Client: The target is Sugar fermentation stimulation protein B: MEQKLIDWHPADIIAALRKRGTSMAAESRRSGLSSSTLANVLTRPWPKGEMIIARAIGTEPWVIWPSRYHDPITHEFIDRSKLIRKDRRRHSKA

The starting antibody Fv, numbered sequentially along each chain, is: VH: EVKLVESGGGLVKLGGSLKLSCAASGFNFKIYFMSWVRQTPEKRLELVAAITGMMKDTYYPDTVKGLFTISRDNAKNTLYLQMSRLKSEDTALYYCTRIRFGPRGFQPFDYWGQGTSVTVSS VL: DIVLTQSTSSLSASLGDRVTITCRASQDISYSLSWYQQRPDGTVKLLIYYAKDLASGVPSRFSGSGSGTDYSLTITNLEQEDIATYFCQQNEGPYLFTFGGGTKLEIK

The two are predicted to dock like this:
Amino acid sequence: MEQKLIDWHPADIIAALRKRGTSMAAESRRSGLSSSTLANVLTRPWPKGEMIIARAIGTEPWVIWPSRYHDPITHEFIDRSKLIRKDRRRHSKA
Amino acid sequence: EVKLVESGGGLVKLGGSLKLSCAASGFNFKIYFMSWVRQTPEKRLELVAAITGMMKDTYYPDTVKGLFTISRDNAKNTLYLQMSRLKSEDTALYYCTRIRFGPRGFQPFDYWGQGTSVTVSS
Amino acid sequence: DIVLTQSTSSLSASLGDRVTITCRASQDISYSLSWYQQRPDGTVKLLIYYAKDLASGVPSRFSGSGSGTDYSLTITNLEQEDIATYFCQQNEGPYLFTFGGGTKLEIK
């Protein structure tokens, strides 16, 4: 049987970034945000922040947070990355 | 339940081209990372290419970079490997594999197909 | 690149035996090691991931151990269906994976 998809623990997310030679704070600054802003993704849904983290790790957001990308009742996949505004301007707001 | 079925292998001349296919079923294909792994006649296993799910980012080891192209059609649940300028060392059994990308970047190949044989002859 | 060495290419054992297959990495891979079973018909299954974790549906007579550069796969109470070739695989770091050379398990 296929194993259940479970959200990564915040400690595992931080460790995965460190293995890639980066950090939550570094990725936040690289994205034009304050050093502490990106950490909000660890506590609440935020598609843009999730994409920043997933890209830095080399994966997709729904791999890290399956609960945020599936309907809680039907269990169907929901691509919440479609909610991200295109960041053609320098300043994006989370 | 998870099923991966490769096809498209065969005999091909040195310098030739061949396209492999892998039909996937039993899981939500588009959100899973996929790869091709080959087994040489000496029974050594090596990664050939990997691709992410819906974003379709690709990875190749140096041995095949610029020669092989991994791709996927998420609407048809099909993975592909386009091979070009084939050499004798490309003779192998080619497996379609599913990647389970886990915490700390760990990525086991959790399901494998039966393999499709490619023989490169002069 | 990280080289994985399975020092024993072939191993003979009897049904009911306890066998241990080793895999040595050229550098510390921090438990980022998987074990695969390839049966004689060519079918391949994941047995162990993250050095010690049993994959879904794998019998408990299989176990993984090790740390740093030295890892092992242990099969207790060997059964006929366990006759196969066993490969280790690492993926410490980016998407570059490498495999050990394999250990073929045969019946005496």
């Amino acid at each position: 049987m296929e194993q259940k998809l479970i959200d990564w623990h915040p400690a595992d997310i931080i460790a995965a970034l460190r293995k890639r030679g980066t950090s939550m704070a570094a990725e936040s600054r690289r994205s034009g945000l304050s050093s502490s802003t990106l950490a909000n993704v660890l506590t609440r849904p935020w598609p843009k922040g999730e994409m920043i983290i997933a890209r830095a790790i080399g994966t997709e957001p729904w791999v890290i947070w399956p609960s945020r990308y599936h309907d809680p009742i039907t269990h169907e996949f929901i691509d919440r990355s479609k909610l991200i505004r295109k960041d053609r301007r320098r300043h994006s707001k989370a | 339940e998870v099923k991966l079925v490769e096809s498209g292998g065969g005999l091909v001349k040195l310098g030739g081209s061949l396209k492999l296919s892998c039909a996937a079923s039993g899981f939500n294909f588009k959100i899973y990372f996929m790869s091709w792994v080959r087994q040489t006649p000496e029974k050594r296993l090596e990664l050939v290419a990997a691709i992410t799910g819906m974003m379709k980012d690709t990875y190749y080891p140096d041995t095949v970079k610029g020669l092989f192209t991994i791709s996927r059609d998420n609407a048809k649940n099909t993975l592909y490997l386009q091979m070009s300028r084939l050499k004798s060392e490309d003779t192998a059994l080619y497996y379609c594999t599913r990647i389970r990308f886990g915490p700390r970047g760990f990525q086991p190949f959790d399901y494998w197909g039966q393999g499709t044989s490619v023989t490169v002859s002069s | 690149d990280i080289v994985l060495t399975q020092s024993t290419s072939s191993l003979s054992a009897s049904l009911g035996d306890r066998v241990t297959i080793t895999c040595r990495a050229s550098q510390d891979i921090s438990y980022s090691l998987s074990w695969y079973q390839q049966r004689p018909d060519g079918t391949v299954k994941l047995l162990i991931y993250y050095a010690k974790d049993l994959a879904s549906g794998v019998p408990s007579r299989f176990s993984g151990s090790g740390s740093g550069t030295d890892y092992s796969l242990t099969i207790t109470n060997l059964e006929q269906e366990d006759i196969a070739t066993y490969f280790c695989q690492q993926n410490e770091g980016p998407y570059l994976f490498t495999f050990g050379g394999g250990t073929k398990l045969e019946i005496k």

Consultant: All the structures and binding outcomes here come from computation, and none is measured.

Client: What does heavy-chain D57L do?

Consultant: It is predicted to weaken binding. This CDR-H2 aspartate has no stable partner in the starting design, and leucine only grazes target T59. Heavy-chain T52 gains a hydrogen bond to target E60, and heavy-chain M55 reaches target R55. In CDR-H3, however, F101 loses target I57, while P103 loses target W8 and D12. Those losses may outweigh the gains.

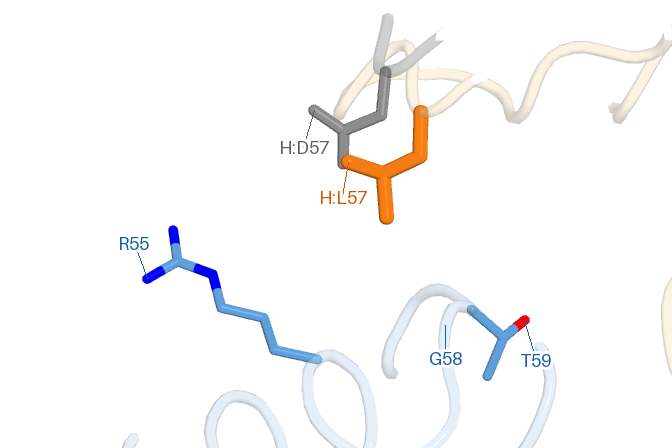
Heavy-chain D57L near target R55, G58 and T59, with the old side chain gray, the new one orange and target residues blue. Each close-up shows one of several predicted models, with close polar atoms joined by dashes; only those that persist from model to model count as bonds in the text.

Client: How about heavy-chain R104Y?

Consultant: That variant is far inferior to the parent sequence by the score. The CDR-H3 arginine forms a salt bridge with target D12, whereas tyrosine lies against target K19. Heavy-chain F101 also loses target I57, and heavy-chain P103 loses target W8. A neutral ring cannot replace the charge pair, which probably helps position the loop.

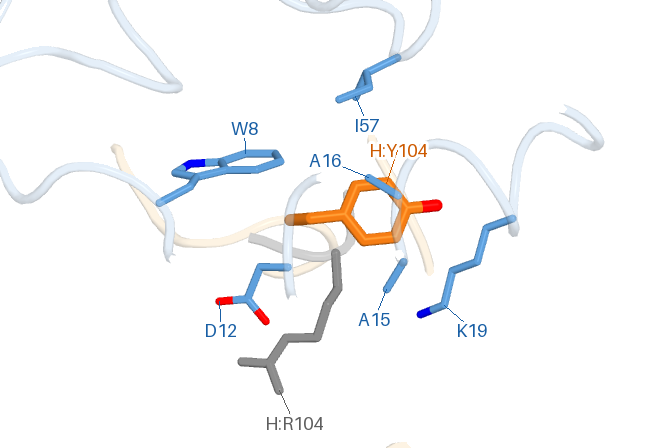
Heavy-chain R104Y with target W8, D12, K19 and I57.

Client: And heavy-chain D57R?

Consultant: It is inferior by the score. Arginine makes only glancing contact with target R55, G58 and T59, and its positive charge may sit poorly beside the target's R55. Heavy-chain T52 gains a hydrogen bond to target E60 and heavy-chain P103 meets target I6, but heavy-chain F101 comes away from target W8, I57 and T59. As with leucine, the cost seems to fall partly on another loop.

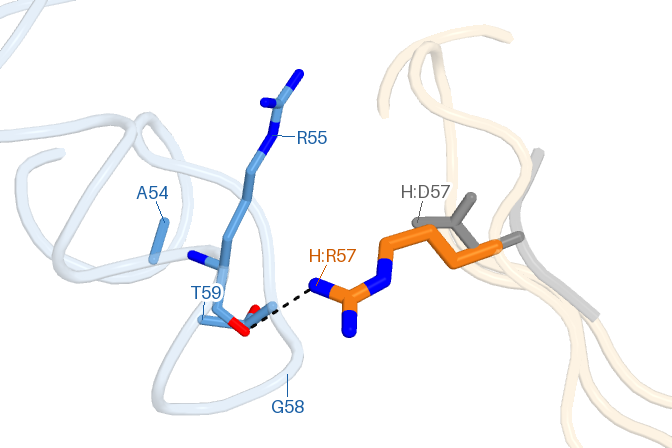
Heavy-chain D57R beside target A54, R55, G58 and T59.

Client: What happens with heavy-chain K30G?

Consultant: Binding is predicted to weaken. The CDR-H1 lysine rests against target F77, and glycine gives up that contact with nothing in return. Lysine has a long hydrocarbon stem that can cover an aromatic ring, so lost packing is a plausible cause.

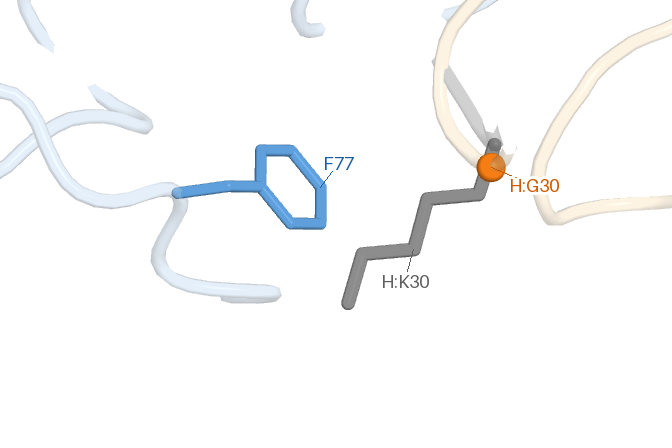
Heavy-chain K30G next to target F77.

Client: What about heavy-chain Y32N, G53S and Y111P together?

Consultant: The combination is inferior by the score. Serine keeps the backbone hydrogen bond to target E60 and adds hydrogen bonds to target E60 and W62. Heavy-chain T52 and M55 gain contacts with target E60 and W62, respectively. Meanwhile, heavy-chain positions 32 and 111 lose faint contacts with target L5 and E2. Replacing the tyrosines may disturb the loops, but no single mutation can be blamed.

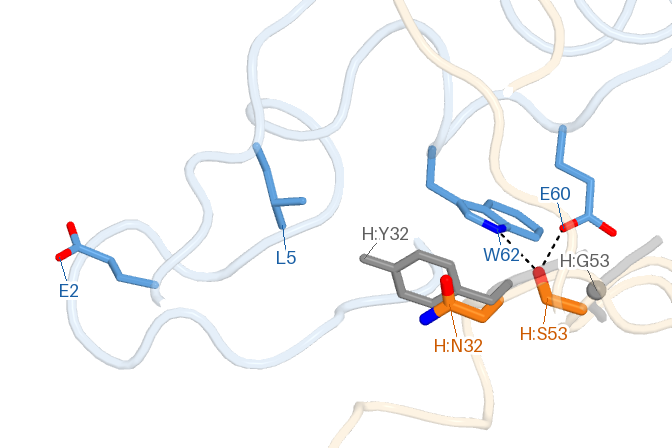
Heavy-chain G53S and Y32N with target E2, L5, E60 and W62.

Client: How does heavy-chain R100Q fare?

Consultant: It is predicted to weaken binding. In this parent sequence, the CDR-H3 arginine hydrogen-bonds to target Q3. The shorter glutamine finds no lasting partner, so it appears to surrender that bond without any compensating contact.

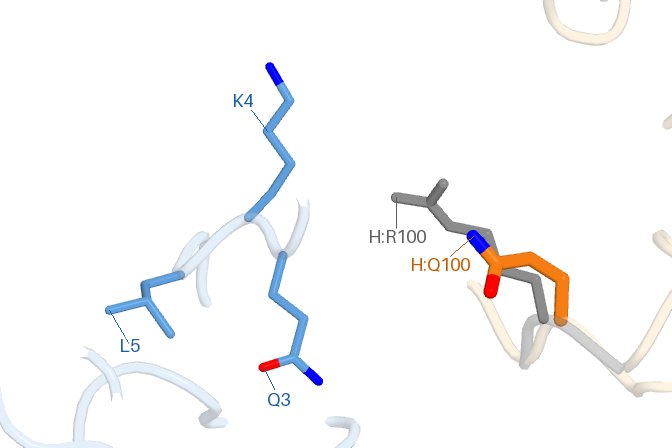
Heavy-chain R100Q near target Q3, K4 and L5.

Client: And heavy-chain I31L, G53F and Y111F?

Consultant: This variant is far inferior by the score, so the starting design remains the parent sequence. There, heavy-chain I31 touches target W62 and F77, the heavy-chain G53 backbone bonds to target E60, and heavy-chain Y111 skims target E2. The variant cannot be placed reliably on the target. A phenyl ring replacing glycine could crowd CDR-H2, though that mutation is not isolated.

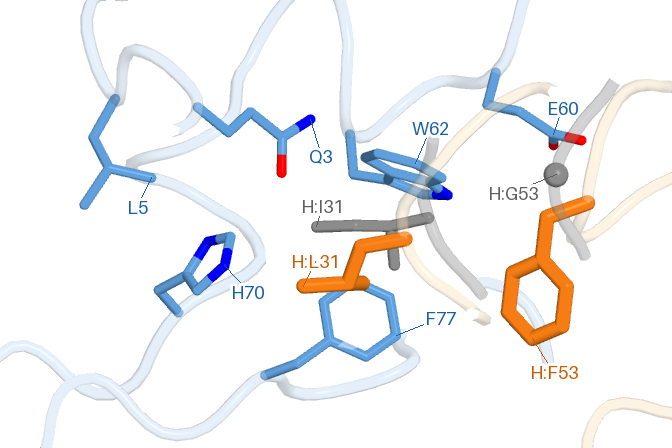
Heavy-chain I31L and G53F with target E60, W62, H70 and F77.

Client: What comes of heavy-chain I31M and Y32M with light-chain G93F?

Consultant: Together they are predicted to strengthen binding, and this variant becomes the parent sequence. Heavy-chain M31 keeps isoleucine's contacts with target W62 and F77, while heavy-chain M32 drops a marginal one with target L5. In CDR-L3, phenylalanine lies against target K19, where glycine offers nothing.

The binding pose also shifts. Heavy-chain T52 settles against target E60 and heavy-chain M55 against target R55 and W62, although heavy-chain P103 leaves target D12. Broader packing may explain the gain, but the credit belongs to the mutations as a group.

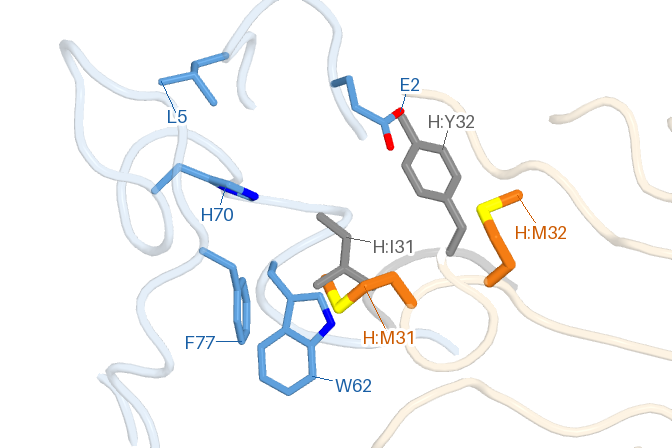
Heavy-chain I31M and Y32M with target L5, W62, H70 and F77.

Client: What does heavy-chain F33M do?

Consultant: It is predicted to weaken binding greatly. The CDR-H1 phenylalanine sits across target T59, E60 and V63, and methionine holds none of those contacts. Light-chain P94 also separates from target R20. Hydrophobic character alone seems insufficient here, with the flat, rigid ring probably supplying a fit that a flexible chain cannot.

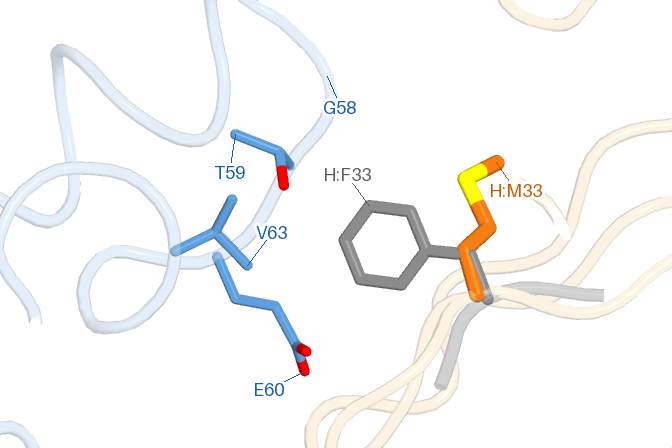
Heavy-chain F33M beside target G58, T59, E60 and V63.

Client: How about heavy-chain R100L?

Consultant: It is superior by the score and is carried forward. In this parent sequence the arginine no longer bonds to target Q3, so there is no contact to forfeit, unlike in the glutamine variant. Leucine does not engage the target either, but heavy-chain P103 now meets target D12, and heavy-chain R104 gains a salt bridge to that same aspartate. The benefit is probably indirect, through the shape of CDR-H3.

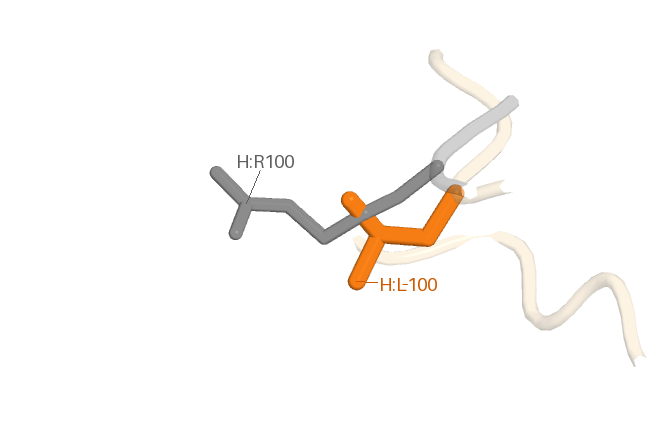
Heavy-chain R100L, with no target residue near enough to be shown.

Client: And heavy-chain R104S?

Consultant: Binding is predicted to weaken sharply. Arginine lies along target D12 and A15 and pairs with the aspartate's charge, while the short, neutral serine scarcely reaches target D12. Heavy-chain F101 loses target W8, I57 and T59, and a new hydrogen bond from heavy-chain Y59 to the target G58 backbone does not make up the difference. Together with the tyrosine variant, this suggests that both reach and positive charge matter.

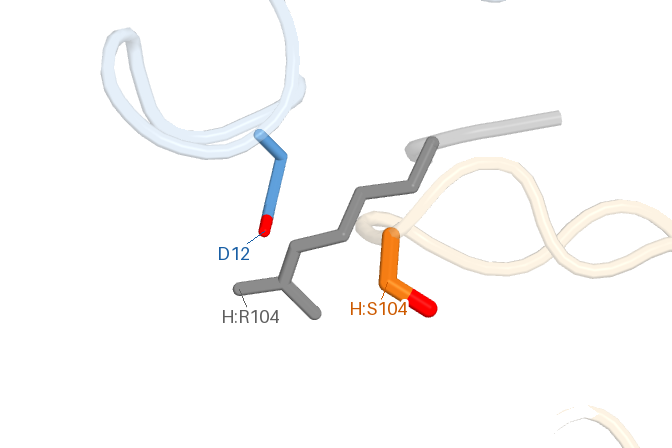
Heavy-chain R104S near target D12, with the old binder superimposed on the new pose.

Client: What about heavy-chain D57E and F101Q with light-chain E92Y?

Consultant: That set is inferior by the score. Heavy-chain D57 has by now a salt bridge with target R55, which glutamate preserves. Heavy-chain F101 covers target W8, I57, G58 and T59, whereas glutamine touches target V63 and makes a backbone hydrogen bond to target Q3. Light-chain E92 holds target K19 through a salt bridge and a backbone hydrogen bond, which tyrosine exchanges for simple packing.

Heavy-chain G102 gains a backbone bond to target W8, but heavy-chain P103 loses its contact with target D12, and heavy-chain R104 its salt bridge. Lost charge pairs and lost hydrophobic cover could both contribute.

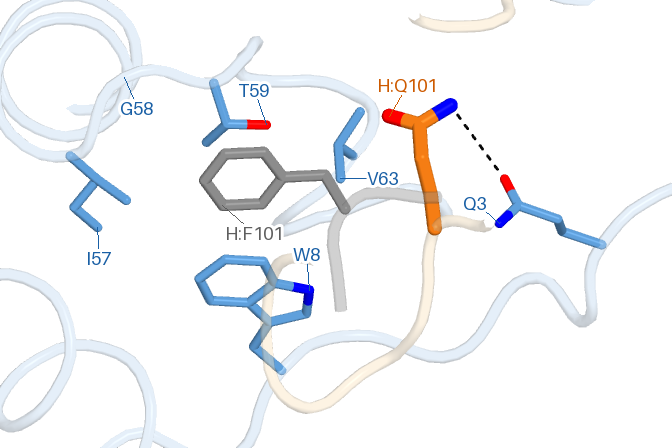
Heavy-chain F101Q with target Q3, W8, I57, G58, T59 and V63.

Client: How do heavy-chain F33L, G53L and R104E fare?

Consultant: They are far inferior by the score, and the model gives no trustworthy binding arrangement. The mutations remove the ring over target T59, E60 and V63, add bulk where the backbone bonds to target E60, and reverse the charge facing target D12. Any of these could be damaging, and their effects cannot be separated.

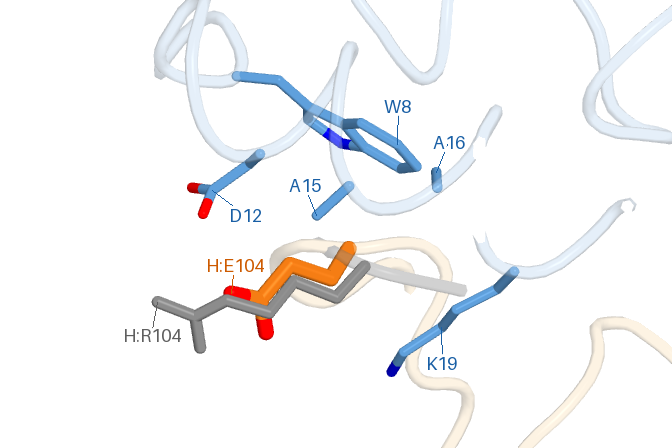
Heavy-chain R104E with target W8, D12, A15, A16 and K19.

Client: What happens with heavy-chain T52Y and G102V plus light-chain E92Q?

Consultant: They are predicted to weaken binding substantially. In the parent sequence, heavy-chain T52 rests against target E60, heavy-chain G102 brushes target W8, and light-chain E92 pairs with target K19. The variant's placement is too uncertain to assign new contacts. Tyrosine may be too large beside target E60, and glutamine lacks the charge for a salt bridge, but neither explanation is tested alone.

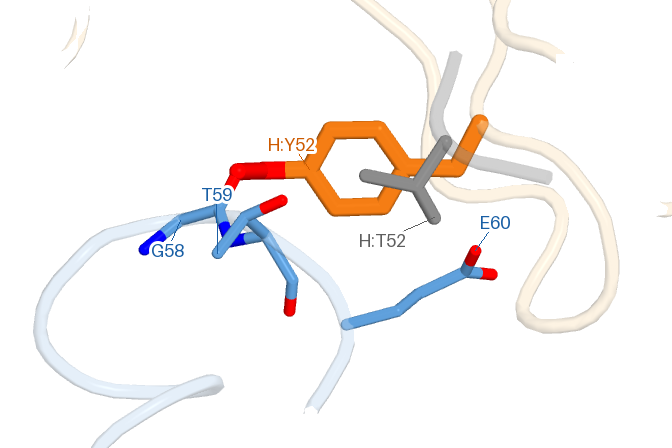
Heavy-chain T52Y beside target G58, T59 and E60.

Client: And heavy-chain F33Y?

Consultant: It is far inferior by the score, with no dependable pose. The only addition is a hydroxyl on the ring that contacts target T59, E60 and V63. That site may lack the room or a hydrogen-bond partner for it. Since methionine also does badly, a close fit to phenylalanine seems likely.

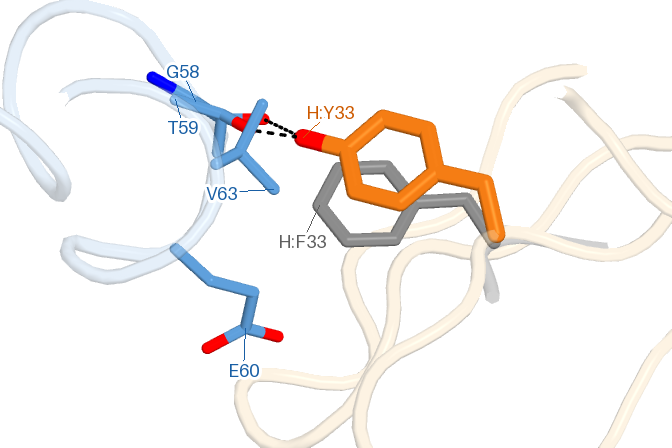
Heavy-chain F33Y near target G58, T59, E60 and V63.

Client: What does heavy-chain G102L do?

Consultant: It is predicted to strengthen binding and joins the parent sequence. Glycine and leucine both make only slight contact with target W8, so the contacts do not explain the gain. One possibility is that leucine limits the flexibility of CDR-H3.

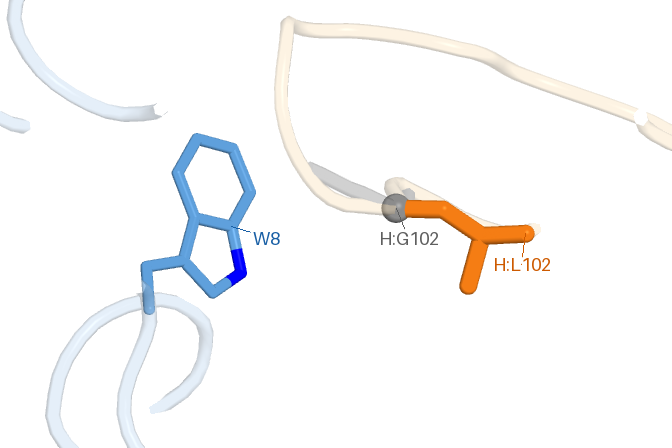
Heavy-chain G102L next to target W8.

Client: How about heavy-chain M31I?

Consultant: This return to the starting residue is far inferior by the score, so methionine stays. Both side chains contact target W62 and F77, and the differences lie elsewhere. Heavy-chain K30, F101 and Y111 gain contacts with target F77, V63 and M1, respectively. However, heavy-chain T52 leaves target E60, while target K19 loses its contact with light-chain F93 and its backbone hydrogen bond with light-chain E92. Unbranched methionine may permit a pose that lets both chains engage well.

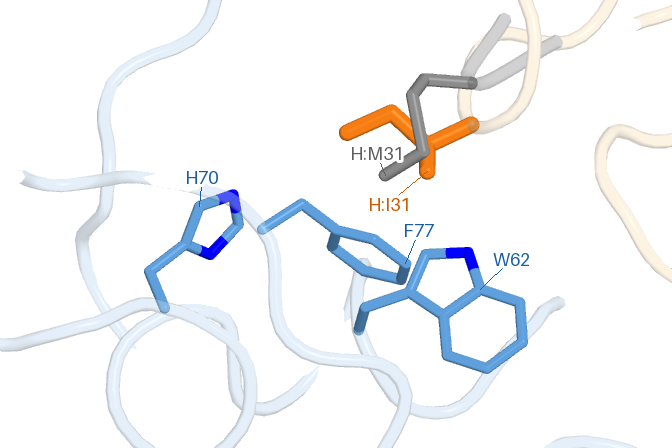
Heavy-chain M31I with target W62, H70 and F77.

Client: Which design is best overall?

Consultant: The one carrying heavy-chain I31M, Y32M, R100L and G102L with light-chain G93F. It is far superior to the start by the score, and its interface is predicted with confidence. Its sequence is: VH: EVKLVESGGGLVKLGGSLKLSCAASGFNFKMMFMSWVRQTPEKRLELVAAITGMMKDTYYPDTVKGLFTISRDNAKNTLYLQMSRLKSEDTALYYCTRILFLPRGFQPFDYWGQGTSVTVSS VL: DIVLTQSTSSLSASLGDRVTITCRASQDISYSLSWYQQRPDGTVKLLIYYAKDLASGVPSRFSGSGSGTDYSLTITNLEQEDIATYFCQQNEFPYLFTFGGGTKLEIK

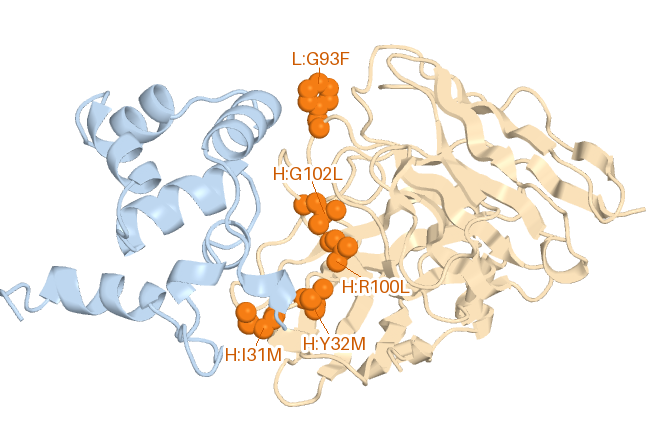
The whole final complex, with the target pale blue, the binder pale orange and side chains that differ from the start as orange spheres.

Client: What does this target want from a binder?

Consultant: The predictions most clearly favor three heavy-chain side chains: phenylalanine at 33 over target T59, E60 and V63, arginine at 104 paired with target D12, and methionine at 31 against target W62 and F77. They also favor heavy-chain aspartate at 57, near target R55, and leucines at 100 and 102, which seem to act indirectly.

Other preferences rest on modelled contacts and combined mutations. Heavy-chain G53, M54 and M55 offer backbone hydrogen bonds to target E60, and heavy-chain F101 gives target W8 and I57 an aromatic partner. Acidic light-chain E92 and aromatic light-chain F93 share target K19, while light-chain Y95 bonds to the target G58 backbone.

In the heavy chain, the predictions argue against losing the positive charge at 104, making even conservative changes at 33, restoring isoleucine at 31, or putting leucine or arginine at 57. Bulky residues at 52 and 53 also look risky, although they appear only alongside other mutations.